The target is a HigA family addiction module antidote protein from an unclassified Methylobacterium, possibly just one domain of it.

Target sequence: MPIMSYRLQNPGHPGGYVLRNVIEPRDLTVMDAASLLDVPRQALFDFLNEKVPLTAELAFRIETVFGIEMETLMDMQTQFDIAEARKQFQPLRTELAAKARAPMPGSAQQPADIPMRTVVRRSSALA

The site spans helical residues, including Glu24, Met31, Asp32, Ser35, Leu36, Arg41, Gln42 and Phe66, and the loop residues Asp27, Leu28, Thr29 and Asp38. The binder is an antibody Fv whose heavy and light chain residues are marked H: and L: and numbered sequentially along each chain; target residues have no prefix. All structures and binding effects here come from computation, not experiment.

Starting design: VH: EVQLQQSGAELVKPGASVKLSCKASGYTFTKAWIYWVKQRPGQGPEWIGEILPSFDFIKFNEKFKSKATLTVDKSSSTAYIQLSSLTSEDSAVYYCSSLRRHRKRYTIDEYWGQGTTLTVSS VL: DVVMTQTPKFLLVSAGDRVTITCKASQSVDDMVAWYQQKPGQSPKLLIYYASTRYTGVPDRFTGSGYGTDFTFTISAVQAEDLAVYFCQQMDSSPYTFGGGTKLEIK

A model of the two together, with the target as the first chain:
Amino acid sequence: MPIMSYRLQNPGHPGGYVLRNVIEPRDLTVMDAASLLDVPRQALFDFLNEKVPLTAELAFRIETVFGIEMETLMDMQTQFDIAEARKQFQPLRTELAAKARAPMPGSAQQPADIPMRTVVRRSSALA
Amino acid sequence: EVQLQQSGAELVKPGASVKLSCKASGYTFTKAWIYWVKQRPGQGPEWIGEILPSFDFIKFNEKFKSKATLTVDKSSSTAYIQLSSLTSEDSAVYYCSSLRRHRKRYTIDEYWGQGTTLTVSS
Amino acid sequence: DVVMTQTPKFLLVSAGDRVTITCKASQSVDDMVAWYQQKPGQSPKLLIYYASTRYTGVPDRFTGSGYGTDFTFTISAVQAEDLAVYFCQQMDSSPYTFGGGTKLEIK
């Protein structure tokens, strides 16, 4: 059966989600939240300003203190990372596609001459 | 008008326990940190620990972790510190303080109780 | 624990003098320093927070500055009512440690 997936066009970083939907509604400062989560202030600030990715430990701390499921937060980070990687590596996609279509050098024994490239199967899961 | 009213002076014997209170009024009790400070004569103040009444989350100075217990009663807007296994080194003035940080522009509100004198004497 | 080294321990000055008190932190505390005034028999009173922000109702003669490890508190023209002990406190990392204090007396 084909696996279909969906792709968010511009998935948000979980840092902004936590700031707007977890911290601000509780009338907490970043300093208050960092103390509750027992993390360095600057580390939390960088996450909430979307400068660093969510770690599993921080996701666990946020779930423990604020009740937001760590799966939800980690899924947001994953979707953000996928979207950013696709933007970042777009030129590589073109280069790899060109190499995959290149004629093999000079022989019926082509397997030894094929560059060691992984044929990536892209599976889509229906979302 | 914000007020932190602390319980009266205590004279206790070594080895006893004591529970000091800090009743808050004039602000939203659950939105400000309550912290406790110990001050012995001729010495600088020492931060004991803190609690945010809207959360069951307490931080202690490790020095006081086995000595002090912090609690709150949200219905009466009162914070408590219990000191156990008292010695003469526990004789001090104990202050409660309330600290609320505001998201806009690094502003804070901070208030202090009048202090409670604890004397541990044989 | 962050150690706050406060100097001097004692000042005897005349009214109108400029007073400078320093605190040095054993590690960076960014701008997370508060300054307190404690008059005899009273609880501490916040004067300055975040190193340089004057608390509500505090006269302009009280100022603070610094970032990282070195912090300065200044009274530009001391008045008789400024007789007190002054403390710094770092609020960056628990335990939130205090300086040893500076006793200010007025001739």
């Amino acid at each position: 059966m084909p696996i279909m997936s969906y792709r968010l066009q511009n998935p948000g970083h979980p840092g902004g989600y936590v700031l707007r939907n977890v911290i601000e509604p509780r009338d907490l400062t970043v300093m208050d939240a960092a103390s509750l989560l027992d993390v360095p202030r600057q580390a939390l600030f960088d996450f909430l300003n979307e400068k660093v990715p969510l770690t599993a430990e921080l996701a666990f701390r946020i779930e423990t203190v604020f009740g937001i499921e760590m799966e939800t937060l980690m899924d947001m980070q994953t979707q953000f990372d996928i979207a950013e990687a696709r933007k970042q590596f777009q030129p590589l996609r073109t280069e790899l596609a060109a190499k995959a279509r290149a004629p093999m050098p000079g022989s019926a024994q082509q397997p030894a001459d094929i560059p060691m490239r992984t044929v990536v199967r892209r599976s889509s899961a229906l979302a | 008008e914000v007020q932190l009213q602390q319980s009266g002076a205590e004279l206790v014997k070594p080895g006893a326990s004591v529970k000091l209170s800090c009743k808050a009024s004039g602000y939203t009790f659950t939105k400000a940190w309550i912290y406790w400070v110990k001050q012995r004569p001729g010495q600088g103040p020492e931060w004991i620990g803190e609690i945010l009444p809207s959360f069951d989350f307490i931080k202690f100075n490790e020095k006081f972790k086995s000595k002090a217990t912090l609690t709150v009663d949200k219905s009466s807007s009162t914070a408590y510190i219990q000191l156990s296994s008292l010695t003469s080194e526990d004789s001090a003035v104990y202050y409660c303080s309330s600290l609320r940080r505001h998201r806009k522009r690094y502003t804070i509100d901070e208030y202090w109780g009048q202090g409670t004198t604890l004397t541990v004497s044989s | 624990d962050v150690v706050m080294t406060q100097t001097p321990k004692f000042l005897l000055v005349s009214a109108g003098d400029r007073v400078t008190i320093t605190c040095k932190a054993s590690q960076s505390v960014d701008d997370m320093v508060a300054w307190y005034q404690q008059k005899p028999g009273q609880s501490p009173k916040l004067l300055i927070y975040y190193a340089s922000t004057r608390y509500t109702g505090v006269p302009d003669r009280f100022t603070g500055s610094g970032y990282g490890t070195d912090f300065t508190f200044t009274i530009s023209a001391v008045q008789a009512e400024d007789l007190a002990v002054y403390f710094c406190q770092q609020m960056d990392s628990s335990p939130y440690t205090f300086g040893g204090g500076t006793k200010l007396e007025i001739k």

## Position H:102

In CDR-H3, H:His102 only grazes Thr29. What does H:His102→Ser do? Predicted binding is far weaker, and the variant cannot be placed on the target with confidence. So faint a contact does not explain this, though the histidine may help shape the loop.

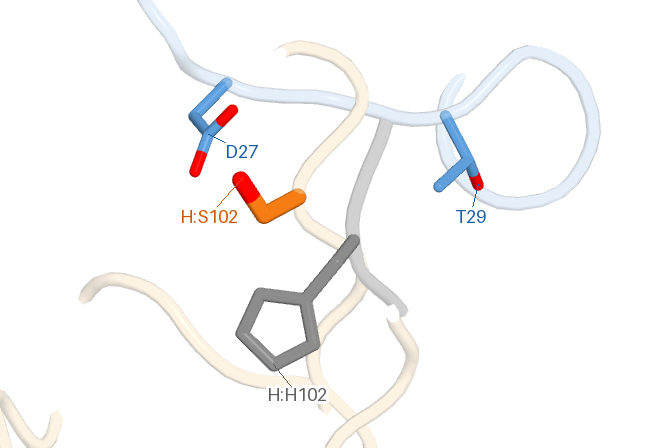
H:His102→Ser near Asp27 and Thr29, with the old side chain gray, the new one orange and target residues blue. Only one of the repeated predictions is pictured each time, with dashes for its possible hydrogen bonds; the text goes by what most predictions agree on, which may be fewer bonds.

## Two CDR-H2 rings

H:Phe55 lies against Arg26, Leu28, Leu36, Val65 and Phe66, and H:Phe57 against Leu36. How do H:Phe55→Tyr and H:Phe57→His fare together? The pair is computed to be favorable, and this variant becomes the current lead.

The tyrosine keeps Leu28, Leu36 and Phe66, and the histidine keeps Leu36. Elsewhere, L:Tyr96 gains Met31, while H:Lys31 and H:Glu50 lose polar bonds. More polar rings may suit the edge of this hydrophobic patch, but neither substitution can be credited alone.

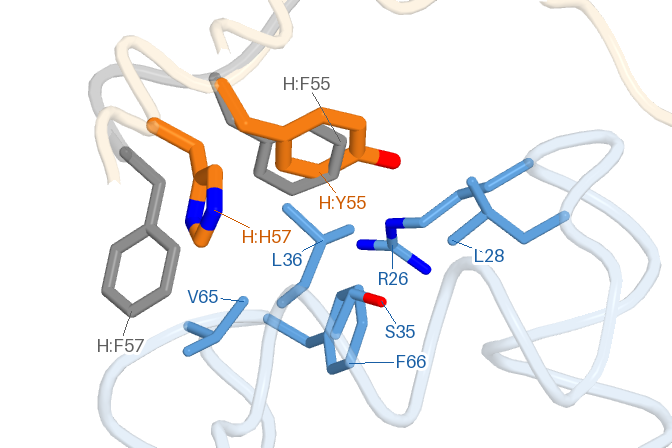
H:Phe55→Tyr and H:Phe57→His with Arg26, Leu28, Leu36, Val65 and Phe66.

## Positions H:52 and H:100

H:Leu52 in CDR-H2 touches Leu36, and H:Arg100 in CDR-H3 forms a salt bridge with Asp27. What follows from H:Leu52→Tyr with H:Arg100→Ile? They are predicted to be tolerated, and the lead stands. The tyrosine still meets Leu36, while the isoleucine makes no lasting contact. New H:Arg103 contacts along Asp27 to Thr29 may offset the lost bridge.

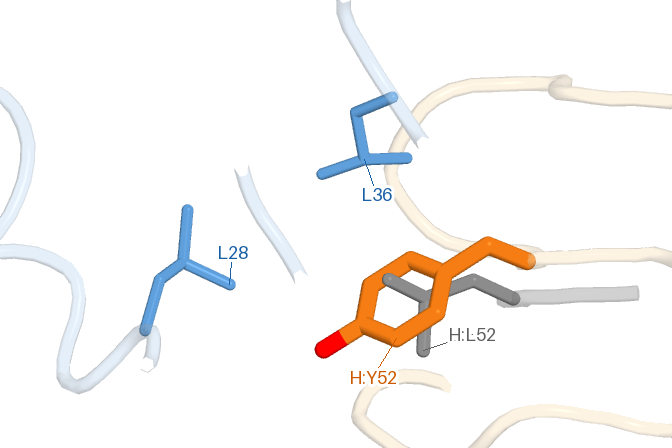
H:Leu52→Tyr beside Leu28 and Leu36.

## Position H:99

H:Leu99 in CDR-H3 has no lasting contact with the target. Does H:Leu99→Val matter? Predicted binding is stronger, and the valine is carried forward in the new lead.

It makes no contact either, but H:Arg103 gains packing on Asp27 and Thr29 and a backbone hydrogen bond to Asp27. H:Arg100 loses its salt bridge, and H:Tyr55 leaves Leu28. The shorter, branched side chain plausibly changes how the loop sits.

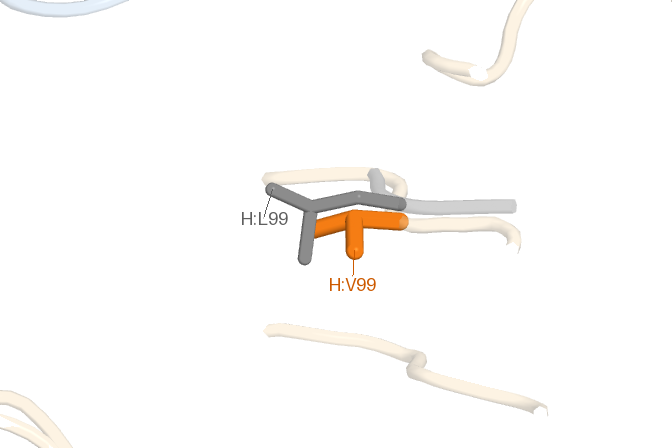
H:Leu99→Val, with no target residue close enough to draw.

## Position H:101

H:Arg101 in CDR-H3 rests on Thr29 and Met31 and pairs with Asp32. How does H:Arg101→Tyr compare? It is predicted to be severely damaging. The ring keeps Thr29 and Met31 and adds a hydrogen bond to Arg41, but the salt bridge is gone and H:Arg103 loosens from Asp27. A positive charge facing Asp32 seems worth more than the added contact.

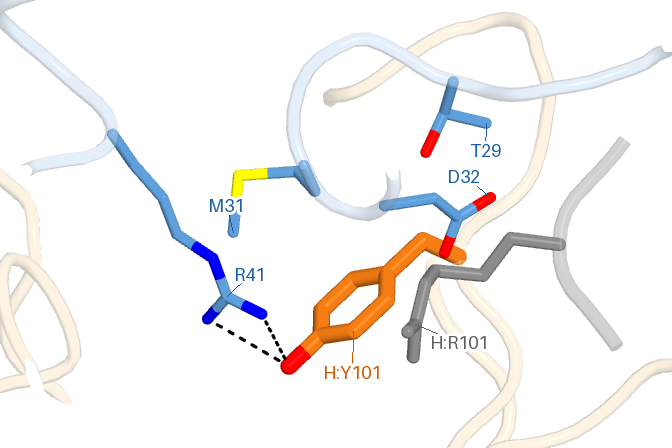
H:Arg101→Tyr among Thr29, Met31, Asp32 and Arg41.

## Positions H:33 and H:102

In CDR-H1, H:Trp33 covers Asp32, Ser35 and Leu36 and hydrogen-bonds to Asp32, while H:His102 brushes Asp27 and Thr29. What happens with H:Trp33→Phe and H:His102→Asp? This variant is computed to be unfavorable.

Phenylalanine, smaller and lacking the indole NH, loses Leu36 and the hydrogen bond. The aspartate makes no lasting contact and may be repelled by Asp27. Either could be responsible.

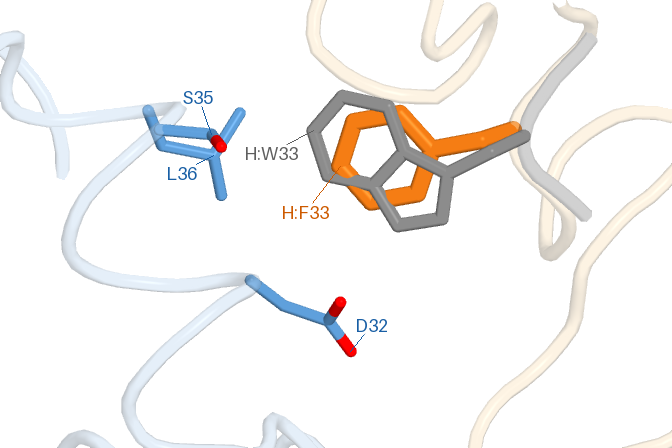
H:Trp33→Phe against Asp32, Ser35 and Leu36.

## Position H:35

H:Tyr35 in CDR-H1 just reaches Met31. What is the effect of removing its hydroxyl with H:Tyr35→Phe? Predicted binding is weaker. The ring no longer reaches the target, and the backbone hydrogen bonds from H:Arg103 to Asp27 and L:Ser28 to Gln42 disappear. The hydroxyl may help position neighboring loops.

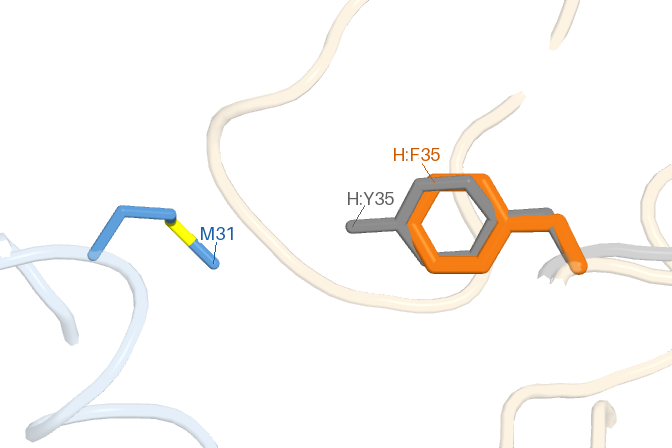
H:Tyr35→Phe near Met31.

## Position H:101 again

The lead's H:Arg101 touches Thr29 and Met31 and bridges to Asp32. What about the aliphatic H:Arg101→Leu? Predicted binding is much weaker. Leucine, like tyrosine, preserves the packing but forfeits the salt bridge, and H:Arg103 again slips from Asp27. Both variants point to the charge as the likely requirement.

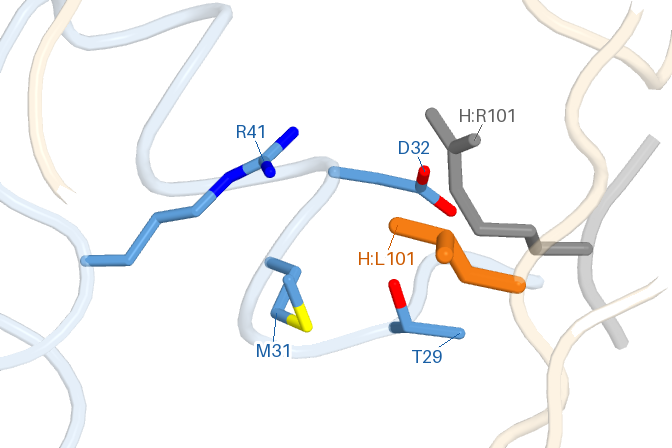
H:Arg101→Leu with Thr29, Met31, Asp32 and Arg41.

## Positions L:53 and L:91

L:Thr53 in CDR-L2 has no lasting target contact, and L:Met91 in CDR-L3 lies against Met31. Do L:Thr53→Asn and L:Met91→Leu shift anything? Predicted binding is about the same, so neither is kept. The asparagine stays clear of the target, and the leucine takes over the Met31 contact.

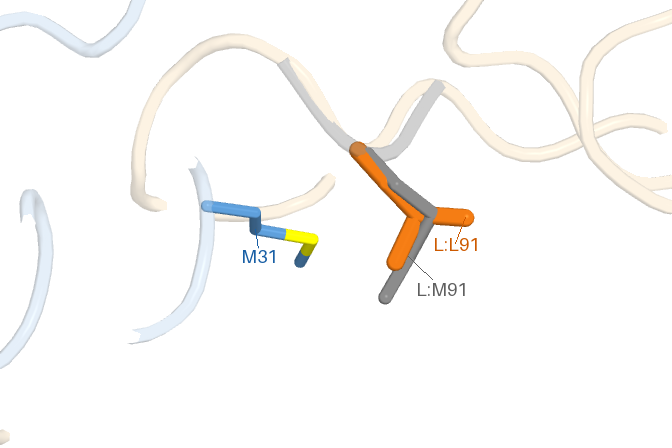
L:Met91→Leu beside Met31.

## Position L:91 alone

How does L:Met91→Leu behave by itself, replacing the methionine that meets Met31? It is predicted to be tolerated, leaving the lead unchanged. Leucine packs there too, suggesting that either similarly sized hydrophobic side chain serves.

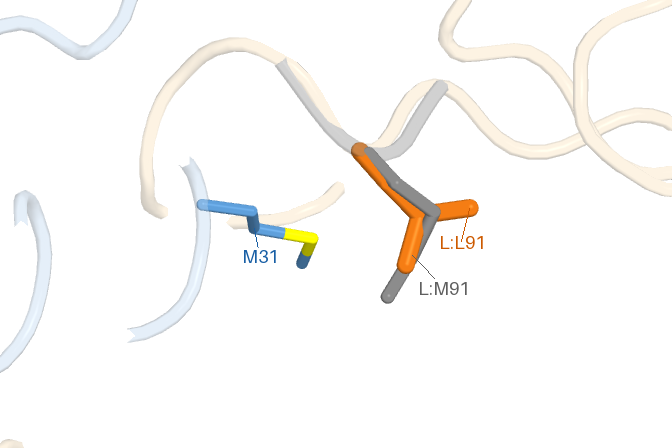
The single substitution L:Met91→Leu next to Met31.

## Positions H:103 and L:96

H:Arg103 in CDR-H3 lies along Glu24, Asp27, Leu28 and Thr29, with a salt bridge to Glu24 and a backbone hydrogen bond to Asp27. L:Tyr96 in CDR-L3 touches Met31 and hydrogen-bonds to Ser35. What comes of H:Arg103→Tyr with L:Tyr96→Arg? The combination is computed to be highly unfavorable.

The new tyrosine reaches Leu19, Glu24 and Thr29, but trades the salt bridge for a hydrogen bond and abandons Asp27 and Leu28. The new arginine scarcely meets Met31 or Ser35, and several light chain contacts with Gln42 vanish. Both substitutions may contribute.

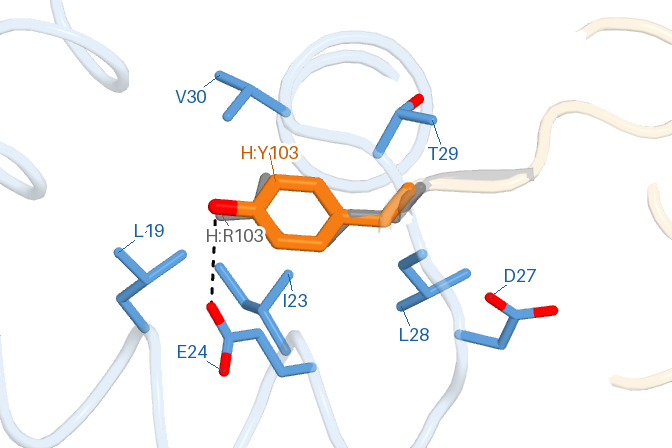
H:Arg103→Tyr near Leu19, Glu24, Asp27, Leu28 and Thr29.

## Positions H:55 and L:96

H:Tyr55 sits on Leu36 and Phe66, and L:Tyr96 engages Met31 and Ser35. Where do H:Tyr55→His and L:Tyr96→Val lead? Together they are predicted to be very damaging. Histidine only skims Leu36, valine loses contact, and H:Leu52 also comes off Leu36. The smaller side chains probably leave hydrophobic surface uncovered, though their effects cannot be separated.

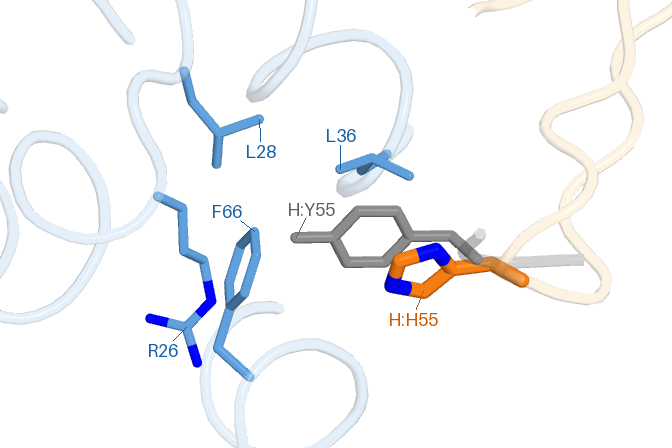
H:Tyr55→His with Arg26, Leu28, Leu36 and Phe66.

## Position H:105

H:Arg105 in CDR-H3 makes no lasting target contact. Does H:Arg105→Lys make a difference? Predicted binding is essentially unchanged, and the lead keeps its arginine. Lysine retains the charge and also stays off the target, which likely explains the tolerance.

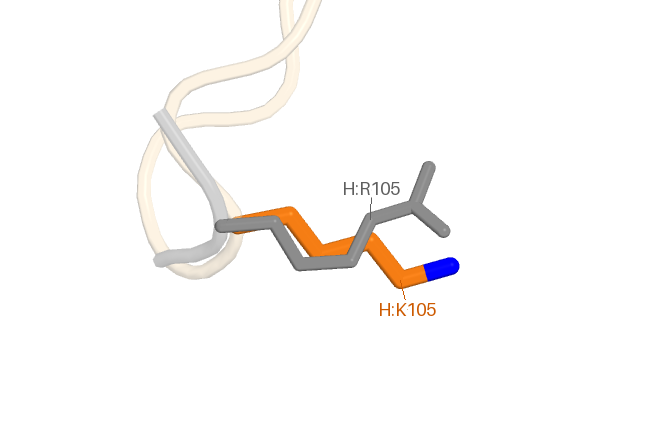
H:Arg105→Lys, with no target residue within drawing range.

## Positions L:30 and L:50

L:Asp30 in CDR-L1 contacts Arg41 and Gln42, forming a salt bridge with Arg41, and L:Tyr50 in CDR-L2 grazes Thr29. How do L:Asp30→Asn and L:Tyr50→Met turn out? Predicted binding is far weaker.

The neutral asparagine hardly reaches Arg41 or Gln42, and the methionine makes no lasting contact. L:Asp31 picks up a bridge to Arg41, apparently without compensating. The lost charge is a plausible cause, but the tyrosine's removal may share the blame.

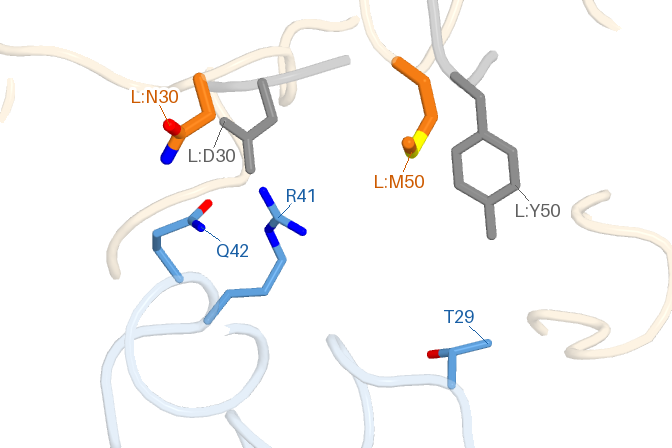
L:Asp30→Asn and L:Tyr50→Met near Thr29, Arg41 and Gln42.

## The resulting design

The best design carries H:Phe55→Tyr, H:Phe57→His and H:Leu99→Val. Its predicted binding is much stronger than the starting design's, with moderate confidence in the modelled interface.

Final design: VH: EVQLQQSGAELVKPGASVKLSCKASGYTFTKAWIYWVKQRPGQGPEWIGEILPSYDHIKFNEKFKSKATLTVDKSSSTAYIQLSSLTSEDSAVYYCSSVRRHRKRYTIDEYWGQGTTLTVSS VL: DVVMTQTPKFLLVSAGDRVTITCKASQSVDDMVAWYQQKPGQSPKLLIYYASTRYTGVPDRFTGSGYGTDFTFTISAVQAEDLAVYFCQQMDSSPYTFGGGTKLEIK

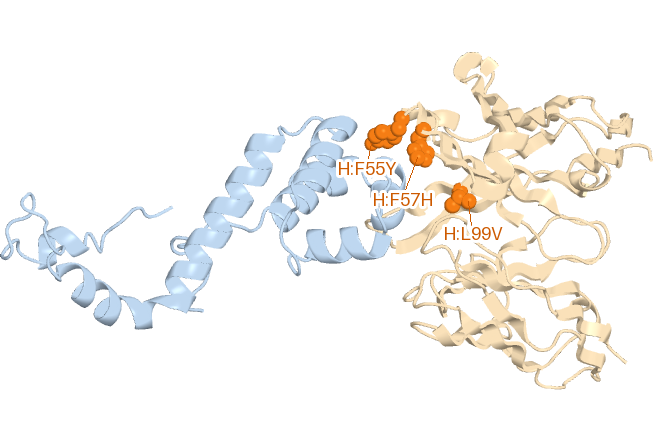
The whole final complex, with the target pale blue, the binder pale orange and the changed side chains as orange spheres.

The predictions favor matching this target's charges: arginine at H:101 for Asp32, arginine at H:103 for Glu24 and the Asp27 loop, and aspartate at L:30 for Arg41. H:Lys59 and L:Asp92 also pair with Asp38 and Arg41, though neither was varied.

Between these charges, they favor aromatic cover: H:Trp33 over Asp32 to Leu36, H:Tyr55 and H:His57 at the Leu36 and Phe66 patch, and L:Tyr96 at Met31 and Ser35. Methionine or leucine suits L:91. Residues with little or no contact matter too, with H:Val99, H:His102 and H:Tyr35 preferred over the alternatives tried.

The clearest things to avoid are an uncharged residue at H:101 and serine at H:102. On the evidence of paired substitutions only, the predictions also discourage neutralizing H:103 or L:30 and giving up the large rings at H:33, H:55 and L:96.